The target was an MSMEG_0570 family protein from bacteria.

Target sequence: MPEMTFTVRWPDGRTQSCYSPSLVMHDHLVAGEDYTVAEFLTRTTTALTEASERVRAKFGMYCTSASEQMQELERAGRTLDPQSLVRVLEMNPASLPGES

Starting nanobody sequence: EVQVVESGGGLVQPGGSLRLSCAASGFTSNYNLDYIAWYRQAPGNQHERVAIINDDGYAFYPDSVKGRFTISRDNAKNTGYLQMNSLKSEDTAVYYCARTLFSFSRGKTYYYWGQGTQVTVSS

A model of the two together, with the target as the first chain:
Amino acid sequence: MPEMTFTVRWPDGRTQSCYSPSLVMHDHLVAGEDYTVAEFLTRTTTALTEASERVRAKFGMYCTSASEQMQELERAGRTLDPQSLVRVLEMNPASLPGES
Amino acid sequence: EVQVVESGGGLVQPGGSLRLSCAASGFTSNYNLDYIAWYRQAPGNQHERVAIINDDGYAFYPDSVKGRFTISRDNAKNTGYLQMNSLKSEDTAVYYCARTLFSFSRGKTYYYWGQGTQVTVSS
Repeated sequence: MPEMTFTVRWPDGRTQSCYSPSLVMHDHLVAGEDYTVAEFLTRTTTALTEASERVRAKFGMYCTSASEQMQELERAGRTLDPQSLVRVLEMNPASLPGES
Repeated sequence: EVQVVESGGGLVQPGGSLRLSCAASGFTSNYNLDYIAWYRQAPGNQHERVAIINDDGYAFYPDSVKGRFTISRDNAKNTGYLQMNSLKSEDTAVYYCARTLFSFSRGKTYYYWGQGTQVTVSS
């Protein structure tokens, strides 16, 4: 099952490289866009929960990587103004498989 | 039923102080993020957030009130406070308390607003 990374810039200027066990994050984030901290956490939690369910359904295994990534994002966001902006800098792969 | 109630508004002279309280009740579950914020709106103006604090005590202020206003919270009493010092006539507004709660497991953000308390700064 293809996995991906996404890199963000938090409102305090920090960058963070993030993991998803599924390409489903492309359904929730767009590279180059800004999201409020609150909306970013909502979108990423939804996407990582969805990705974790796909791993469990296909392999019969609990995906601890998705759960850990959700907790990391919560920790990073809780010290920040929930209305401040997160920039999605990069998603890798940049598009769904089979595209150039 | 979740309720948010402001108190502590009034009439004060320039340079004076007031302390607003924001009492909340009816919360029944855990939340991942829990913010108390104060907004104000003067007649003819858009509302402005003047303070926000998370459940760990991290607070944020716009430049218009930084150094004069201090937000705090008592989590045991489910109550937030806004200490307003060195008040100016331009601080005259209705002040609203807002509670923002975020739940990862429900994928939802909840917003609760009070009815407002009038603050008037006048000589």

None of these binders was made or tested, so every structure and binding effect below is a prediction.

When Ile52→Pro, Asp56→Tyr and Phe102→Tyr (numbered sequentially along the chain) went into the starting binder, the prediction was much looser binding. Ile52 had rested on the target's Pro82, Asp56 had formed a salt bridge with its Arg78, and Phe102 had covered its Leu41 and Thr42. The variant could not be placed reliably on the target. Proline may have distorted CDR2, but the lost charge or the added hydroxyl at 102 could also have been responsible.

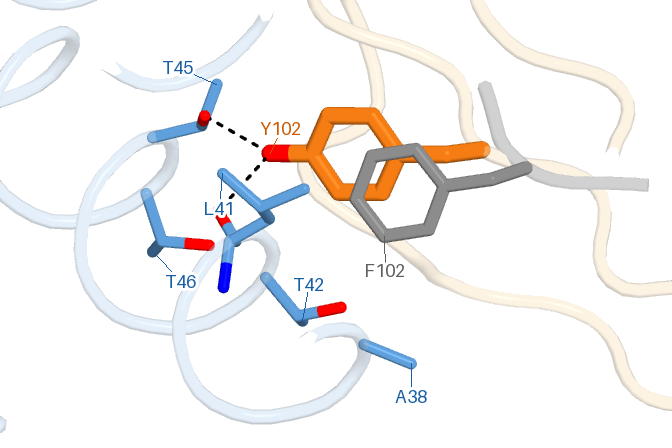
Phe102→Tyr near the target's Leu41 and Thr42, with the old side chain in gray, the new one in orange and target residues in blue. Only one of the repeated predictions is pictured each time, with dashes for its possible hydrogen bonds; the discussion ignores those that don't recur across predictions.

The binder with Asn32→Glu, Tyr58→Leu and Phe104→Arg was predicted to roughly match the running best, still the starting design. Glu32 kept a backbone hydrogen bond to the target's Arg78 and also touched its Glu74, while Leu58 took over the tyrosine's contact with target Thr79. Arg104 lay against the target's Thr45 and Glu74, as phenylalanine had, and added a salt bridge to the latter. The extra contacts brought no net gain, and the swaps were not kept.

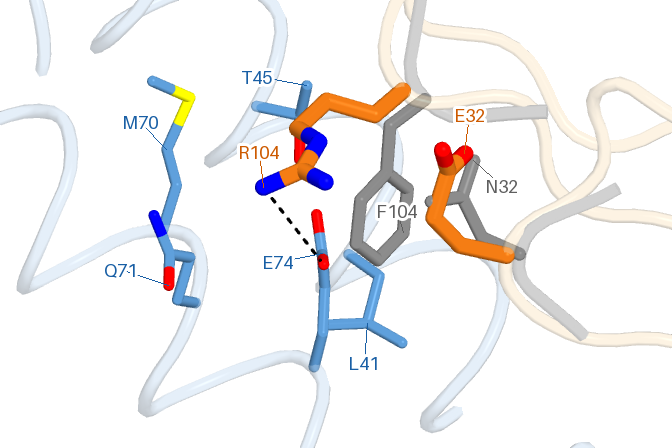
Phe104→Arg and Asn32→Glu, with the target's Thr45 and Glu74.

Predicted affinity for the Phe60→Ile and Phe104→His variant went down. Phe60 had covered the target's loop residues Leu80 and Asp81, and Phe104 its helical residues Thr45 and Glu74. A smaller side chain at one site and a more polar one at the other may have packed less well, though no dependable structure emerged to show it.

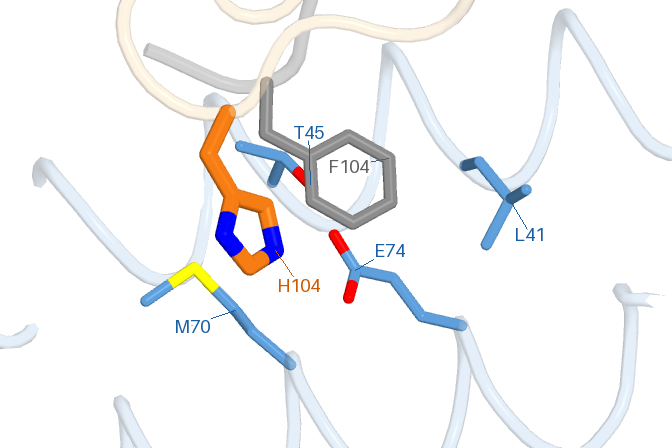
Phe104→His beside the target's Leu41, Thr45 and Glu74.

The model said that Asn32→Leu with Phe104→Leu strengthened the interface, and this variant became the running best. Both leucines settled on the target's Thr45, whose methyl group offers a small nonpolar surface, and gave up the earlier contacts with its Arg78 and Glu74. The whole binder shifted, bringing Tyr35 onto target Ala38, Tyr58 onto target Arg78 and Phe60 onto target Thr79, while Phe102 left target Leu41. The gain could have come from either swap or from both.

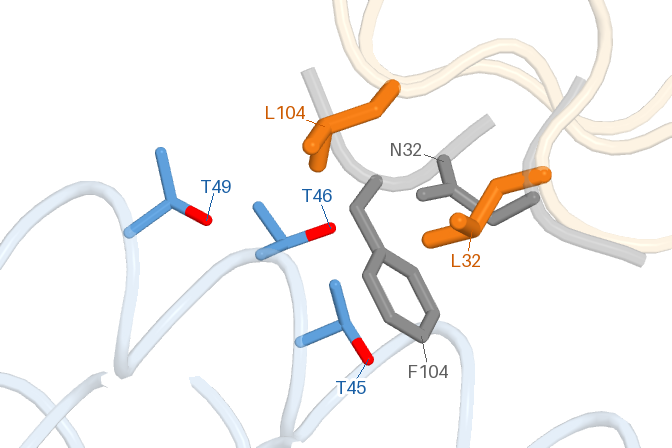
Phe104→Leu and Asn32→Leu near the target's Thr45, with the old binder laid onto the new pose.

Ile52→Tyr and Asp55→Asn were predicted to leave the binder holding the target far less tightly. The variant had no trustworthy bound structure. In the running best, Asp55 had lacked a steady partner, whereas Ile52 had sat against the target's Pro82. That makes crowding by the bulky tyrosine the likelier explanation, although the swaps were not separated.

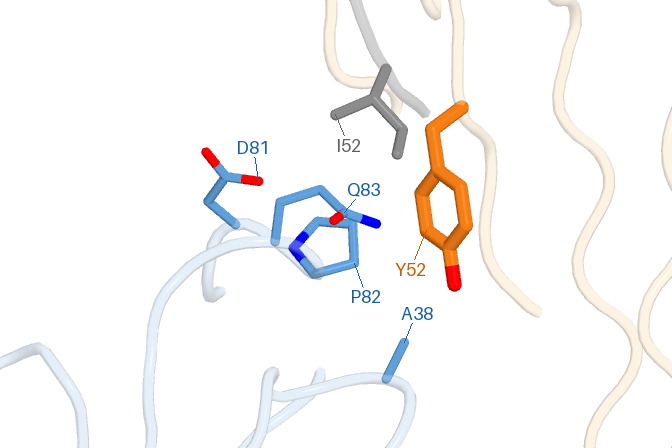
Ile52→Tyr beside the target's Asp81, Pro82 and Gln83.

With Tyr58→Leu introduced alone, modelled binding became looser. The tyrosine had spanned the target's Arg78 and Thr79, but leucine reached only Thr79, and the binder's Phe60 lost its own hold on that threonine. The same swap had been part of a neutral combination earlier, so its cost may depend on the pose or the accompanying swaps.

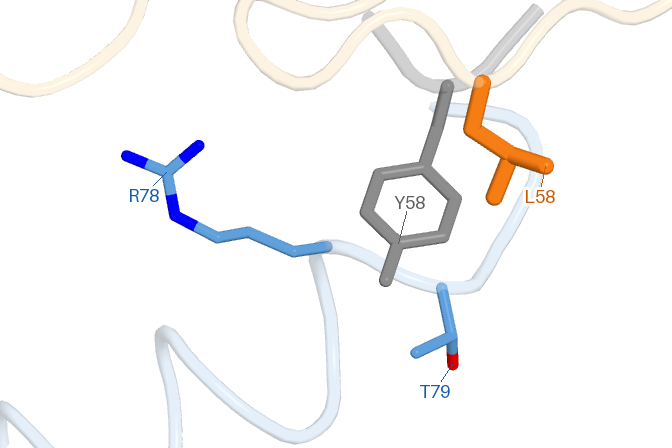
Tyr58→Leu next to the target's Arg78 and Thr79.

The binder with Asn54→His and Leu104→Val underperformed the running best in the predictions. Asn54 had hydrogen-bonded to the backbone of the target's Arg78, and histidine found no lasting contact. Valine, a carbon shorter than leucine, only grazed target Thr45. Either loss could explain the drop, which came despite new packing between binder Leu33 and target Ala38.

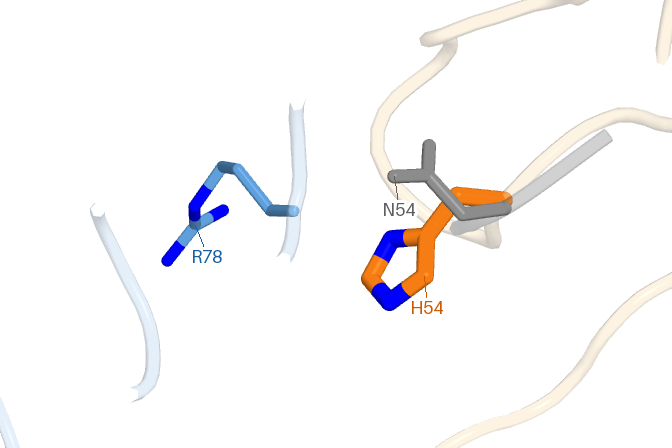
Asn54→His and the target's Arg78.

Computed affinity for the Tyr35→Ala, Tyr58→Gln and Leu104→Met variant fell sharply. Tyr35 had lain against the target's Ala38 and Pro82, Tyr58 against its Arg78 and Thr79, and Leu104 against its Thr45. Removing two rings plausibly stripped away much of that packing, but the new complex was too uncertain to tell.

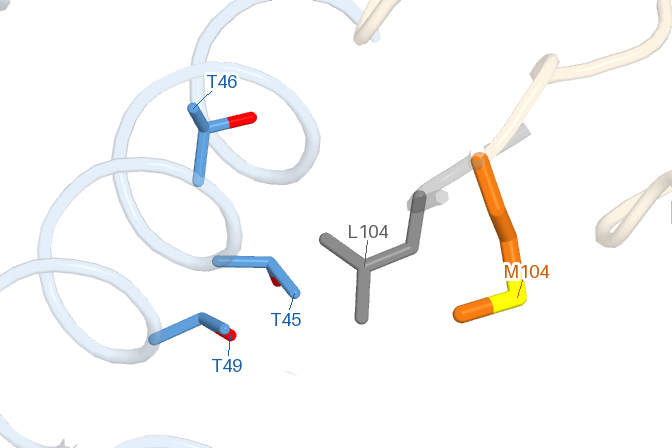
Leu104→Met near the target's Thr45, with the variant laid onto the earlier pose.

The model indicated that Asn54→Val, Asp56→Glu and Leu104→His weakened the interface. Val54 leaned on the target's Pro82 but lost the hydrogen bond to the backbone of its Arg78. Asp56 had formed a salt bridge with that arginine, albeit near the like charge of target Glu74, whereas Glu56 merely rested against the arginine. His104 traded packing on target Thr45 for glancing contacts there and nearby.

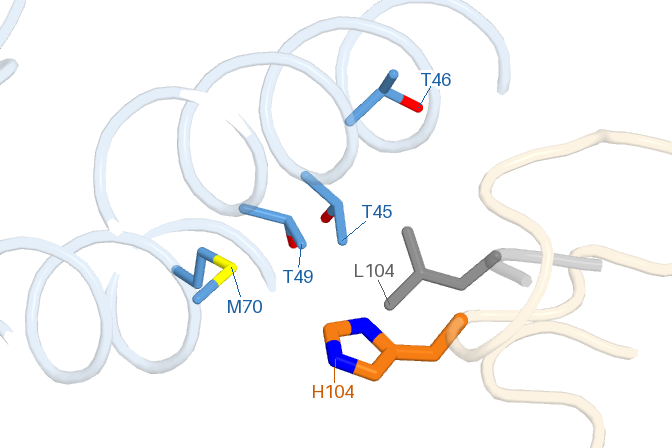
Leu104→His among the target's Thr45, Thr49 and Met70.

Leu33→Lys, Ile52→Val and Leu104→Phe were predicted to leave the binder less tightly bound. Leu33 had only brushed the target, while Lys33 formed a salt bridge with its Glu74. Val52 stayed on target Pro82, and Phe104 reached target Thr49 as well as Thr45. These contacts do not explain the decline.

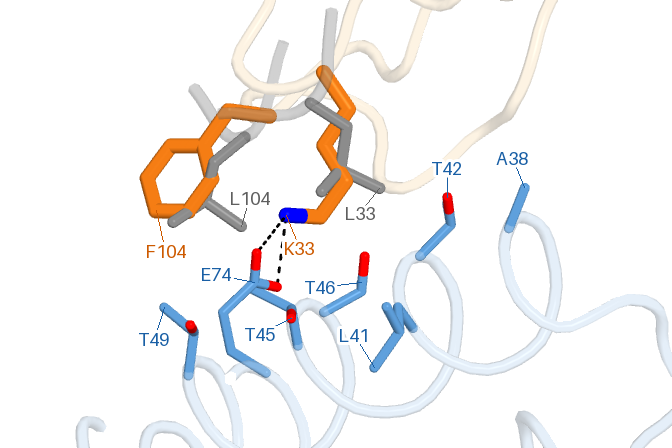
Leu104→Phe and Leu33→Lys, with the target's Thr45, Thr49 and Glu74.

Introducing Phe60→Arg gave much looser predicted binding. The phenylalanine had stretched along the target from Thr79 to Pro82, and with arginine no convincing complex formed. A flexible, charged side chain seems a poor substitute for a flat ring here, even with the target's acidic Asp81 nearby.

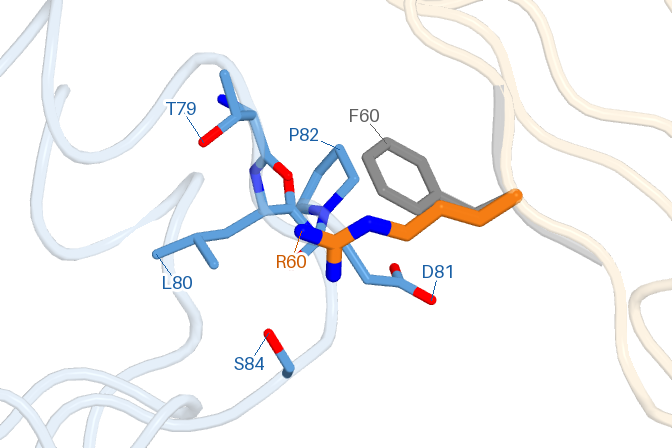
Phe60→Arg along the target's Thr79 to Pro82, with the variant laid onto the earlier pose.

The binder with Leu32→Asn, Tyr58→Lys and Phe102→Ile was predicted to outbind the running best, and replaced it. The restored Asn32 left target Thr45 and regained its backbone hydrogen bond to target Arg78. Lys58 exchanged the tyrosine's packing for a hydrogen bond to the backbone of target Thr79, and position 102 moved from target Thr42 to Ala38. The pose shifted too, setting the binder's Leu33 on target Arg78 and its Leu104 on target Leu41 and Glu74. Together these gains apparently outweighed some packing lost by the binder's Tyr35, Arg49 and Phe60.

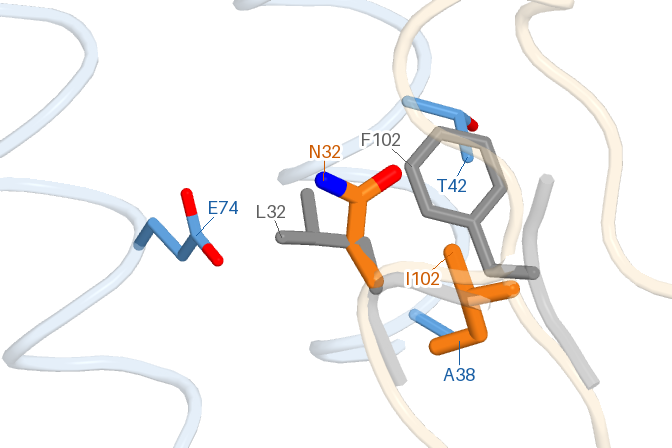
Phe102→Ile and Leu32→Asn by the target's Ala38, Thr42 and Glu74, with the old binder laid onto the new pose.

Predicted affinity for the Lys58→Leu and Ile102→Tyr variant dropped steeply. Leucine's side chain cannot make lysine's hydrogen bond to target Thr79, and tyrosine may be too large for isoleucine's place on target Ala38. Without a reliable structure, both explanations remained guesses.

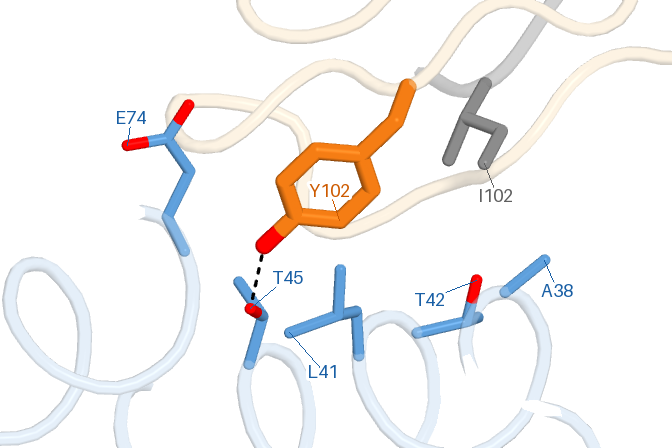
Ile102→Tyr near the target's Ala38, Leu41 and Thr42.

According to the model, Gly107→Asn weakened the interface. Both residues only skimmed the target's Thr42 and Thr46, so the contacts offer no explanation. Glycine may allow CDR3 a backbone shape that other residues adopt less easily.

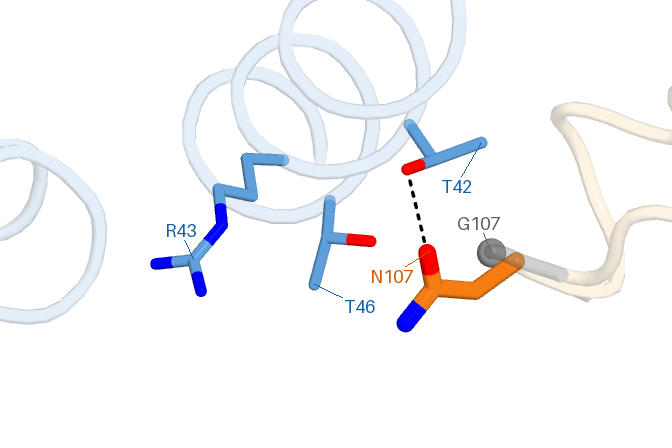
Gly107→Asn beside the target's Thr42 and Thr46.

In the predictions, Asn32→Ile, Leu33→Tyr and Phe60→Leu left the binder gripping far less tightly. Asn32 and Leu33 had both engaged the target's Arg78, while Phe60 had covered its Leu80 and Asp81. The variant's placement was uncertain, and disturbing either patch could have been enough.

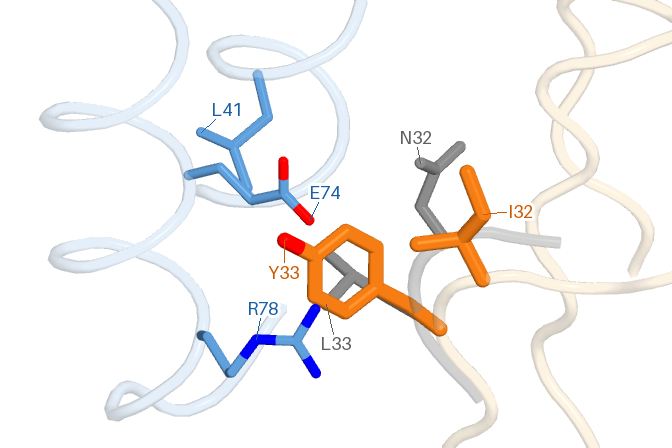
Leu33→Tyr and Asn32→Ile near the target's Glu74 and Arg78, with the variant laid onto the earlier pose.

When Gly107→Ile was introduced, computed binding loosened. Unlike glycine, isoleucine pressed against the target's Thr42, Thr45 and Thr46, and binder Asn32 gained a hydrogen bond to target Glu74. A loss despite added contacts fits the idea that this loop favors glycine's backbone freedom.

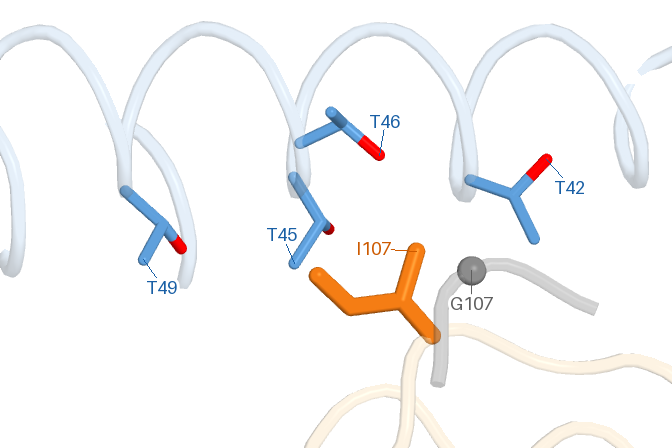
Gly107→Ile with the target's Thr42, Thr45 and Thr46.

The binder with Leu104→Thr was predicted to fall far short of the running best. Leucine had nestled among the target's Leu41, Thr42, Thr45 and Glu74, but the shorter, more polar threonine held only Thr45. That packing apparently mattered more than the salt bridge gained from binder Asp56 to target Arg78 and the new hydrogen bond from binder Thr109 to target Thr42.

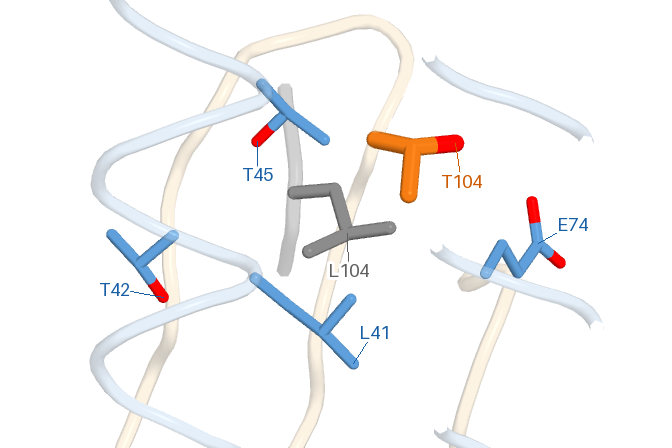
Leu104→Thr among the target's Leu41, Thr42, Thr45 and Glu74.

Modelled affinity for the Lys58→Arg, Ile102→Thr and Leu104→Phe variant went far down. Arg58 touched target Thr79 without lysine's hydrogen bond, Thr102 moved from target Ala38 to Thr42, and binder Leu33 slid from target Arg78 to Leu41. Phe104 kept only target Thr45, hinting that shape counts for more than bulk there, though any of the swaps could have contributed.

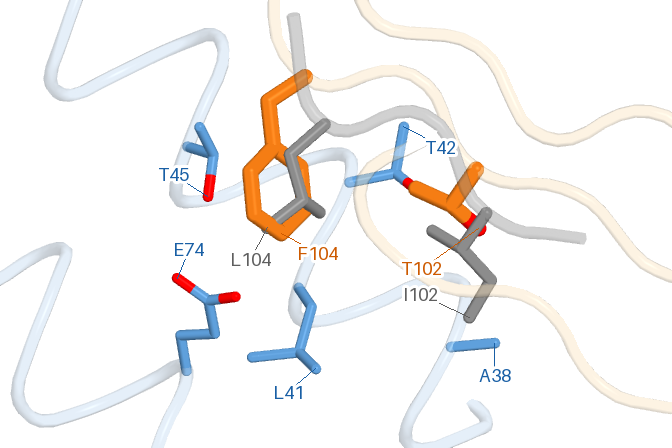
Leu104→Phe and Ile102→Thr, with the target's Ala38, Thr42 and Thr45.

The model said Thr100→Ile strengthened the interface, making this variant the running best. Threonine had made no steady contact, and isoleucine came only just within reach of the target's Gln83. So light a touch hardly explains the gain, and the nonpolar side chain may instead have helped support CDR3.

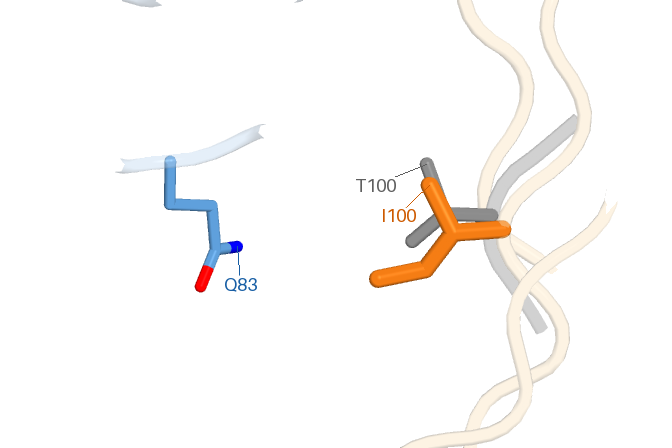
Thr100→Ile near the target's Gln83.

That variant was the best overall, with a confidently modelled interface and far better predicted binding than the start. It carried Tyr58→Lys, Thr100→Ile, Phe102→Ile and Phe104→Leu.

Final sequence: EVQVVESGGGLVQPGGSLRLSCAASGFTSNYNLDYIAWYRQAPGNQHERVAIINDDGKAFYPDSVKGRFTISRDNAKNTGYLQMNSLKSEDTAVYYCARILISLSRGKTYYYWGQGTQVTVSS

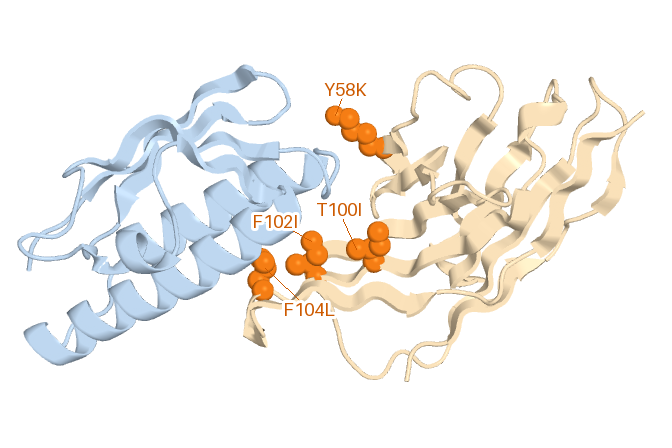
The final complex, with the target in pale blue, the binder in pale orange and side chains that differ from the start as orange spheres.

Against the target's helices, the predictions favor branched nonpolar side chains in CDR3: Leu104 among the target's Leu41, Thr42, Thr45 and Glu74, and Ile102 on its Ala38. Around target Arg78, they favor hydrogen bonds from the binder's Asn32 and Asn54, packing from Leu33 and a negative charge from Asp55, with Lys58 bonding to the backbone of target Thr79. Ile102 and Lys58 earned their places only in combination.

Along the target's loop, the favored binder lays the ring of Phe60 over target Leu80 and Asp81 and sets Tyr35 and Ile52 against target Pro82. Its Arg49 pairs with target Asp81 and joins binder Tyr39 and Tyr111 in hydrogen-bonding to target Gln83. At the edge of the interface, the predictions prefer isoleucine at binder position 100 and glycine at 107. They argue most directly against arginine at 60, threonine at 104 and replacing Gly107, even when the swap adds contacts.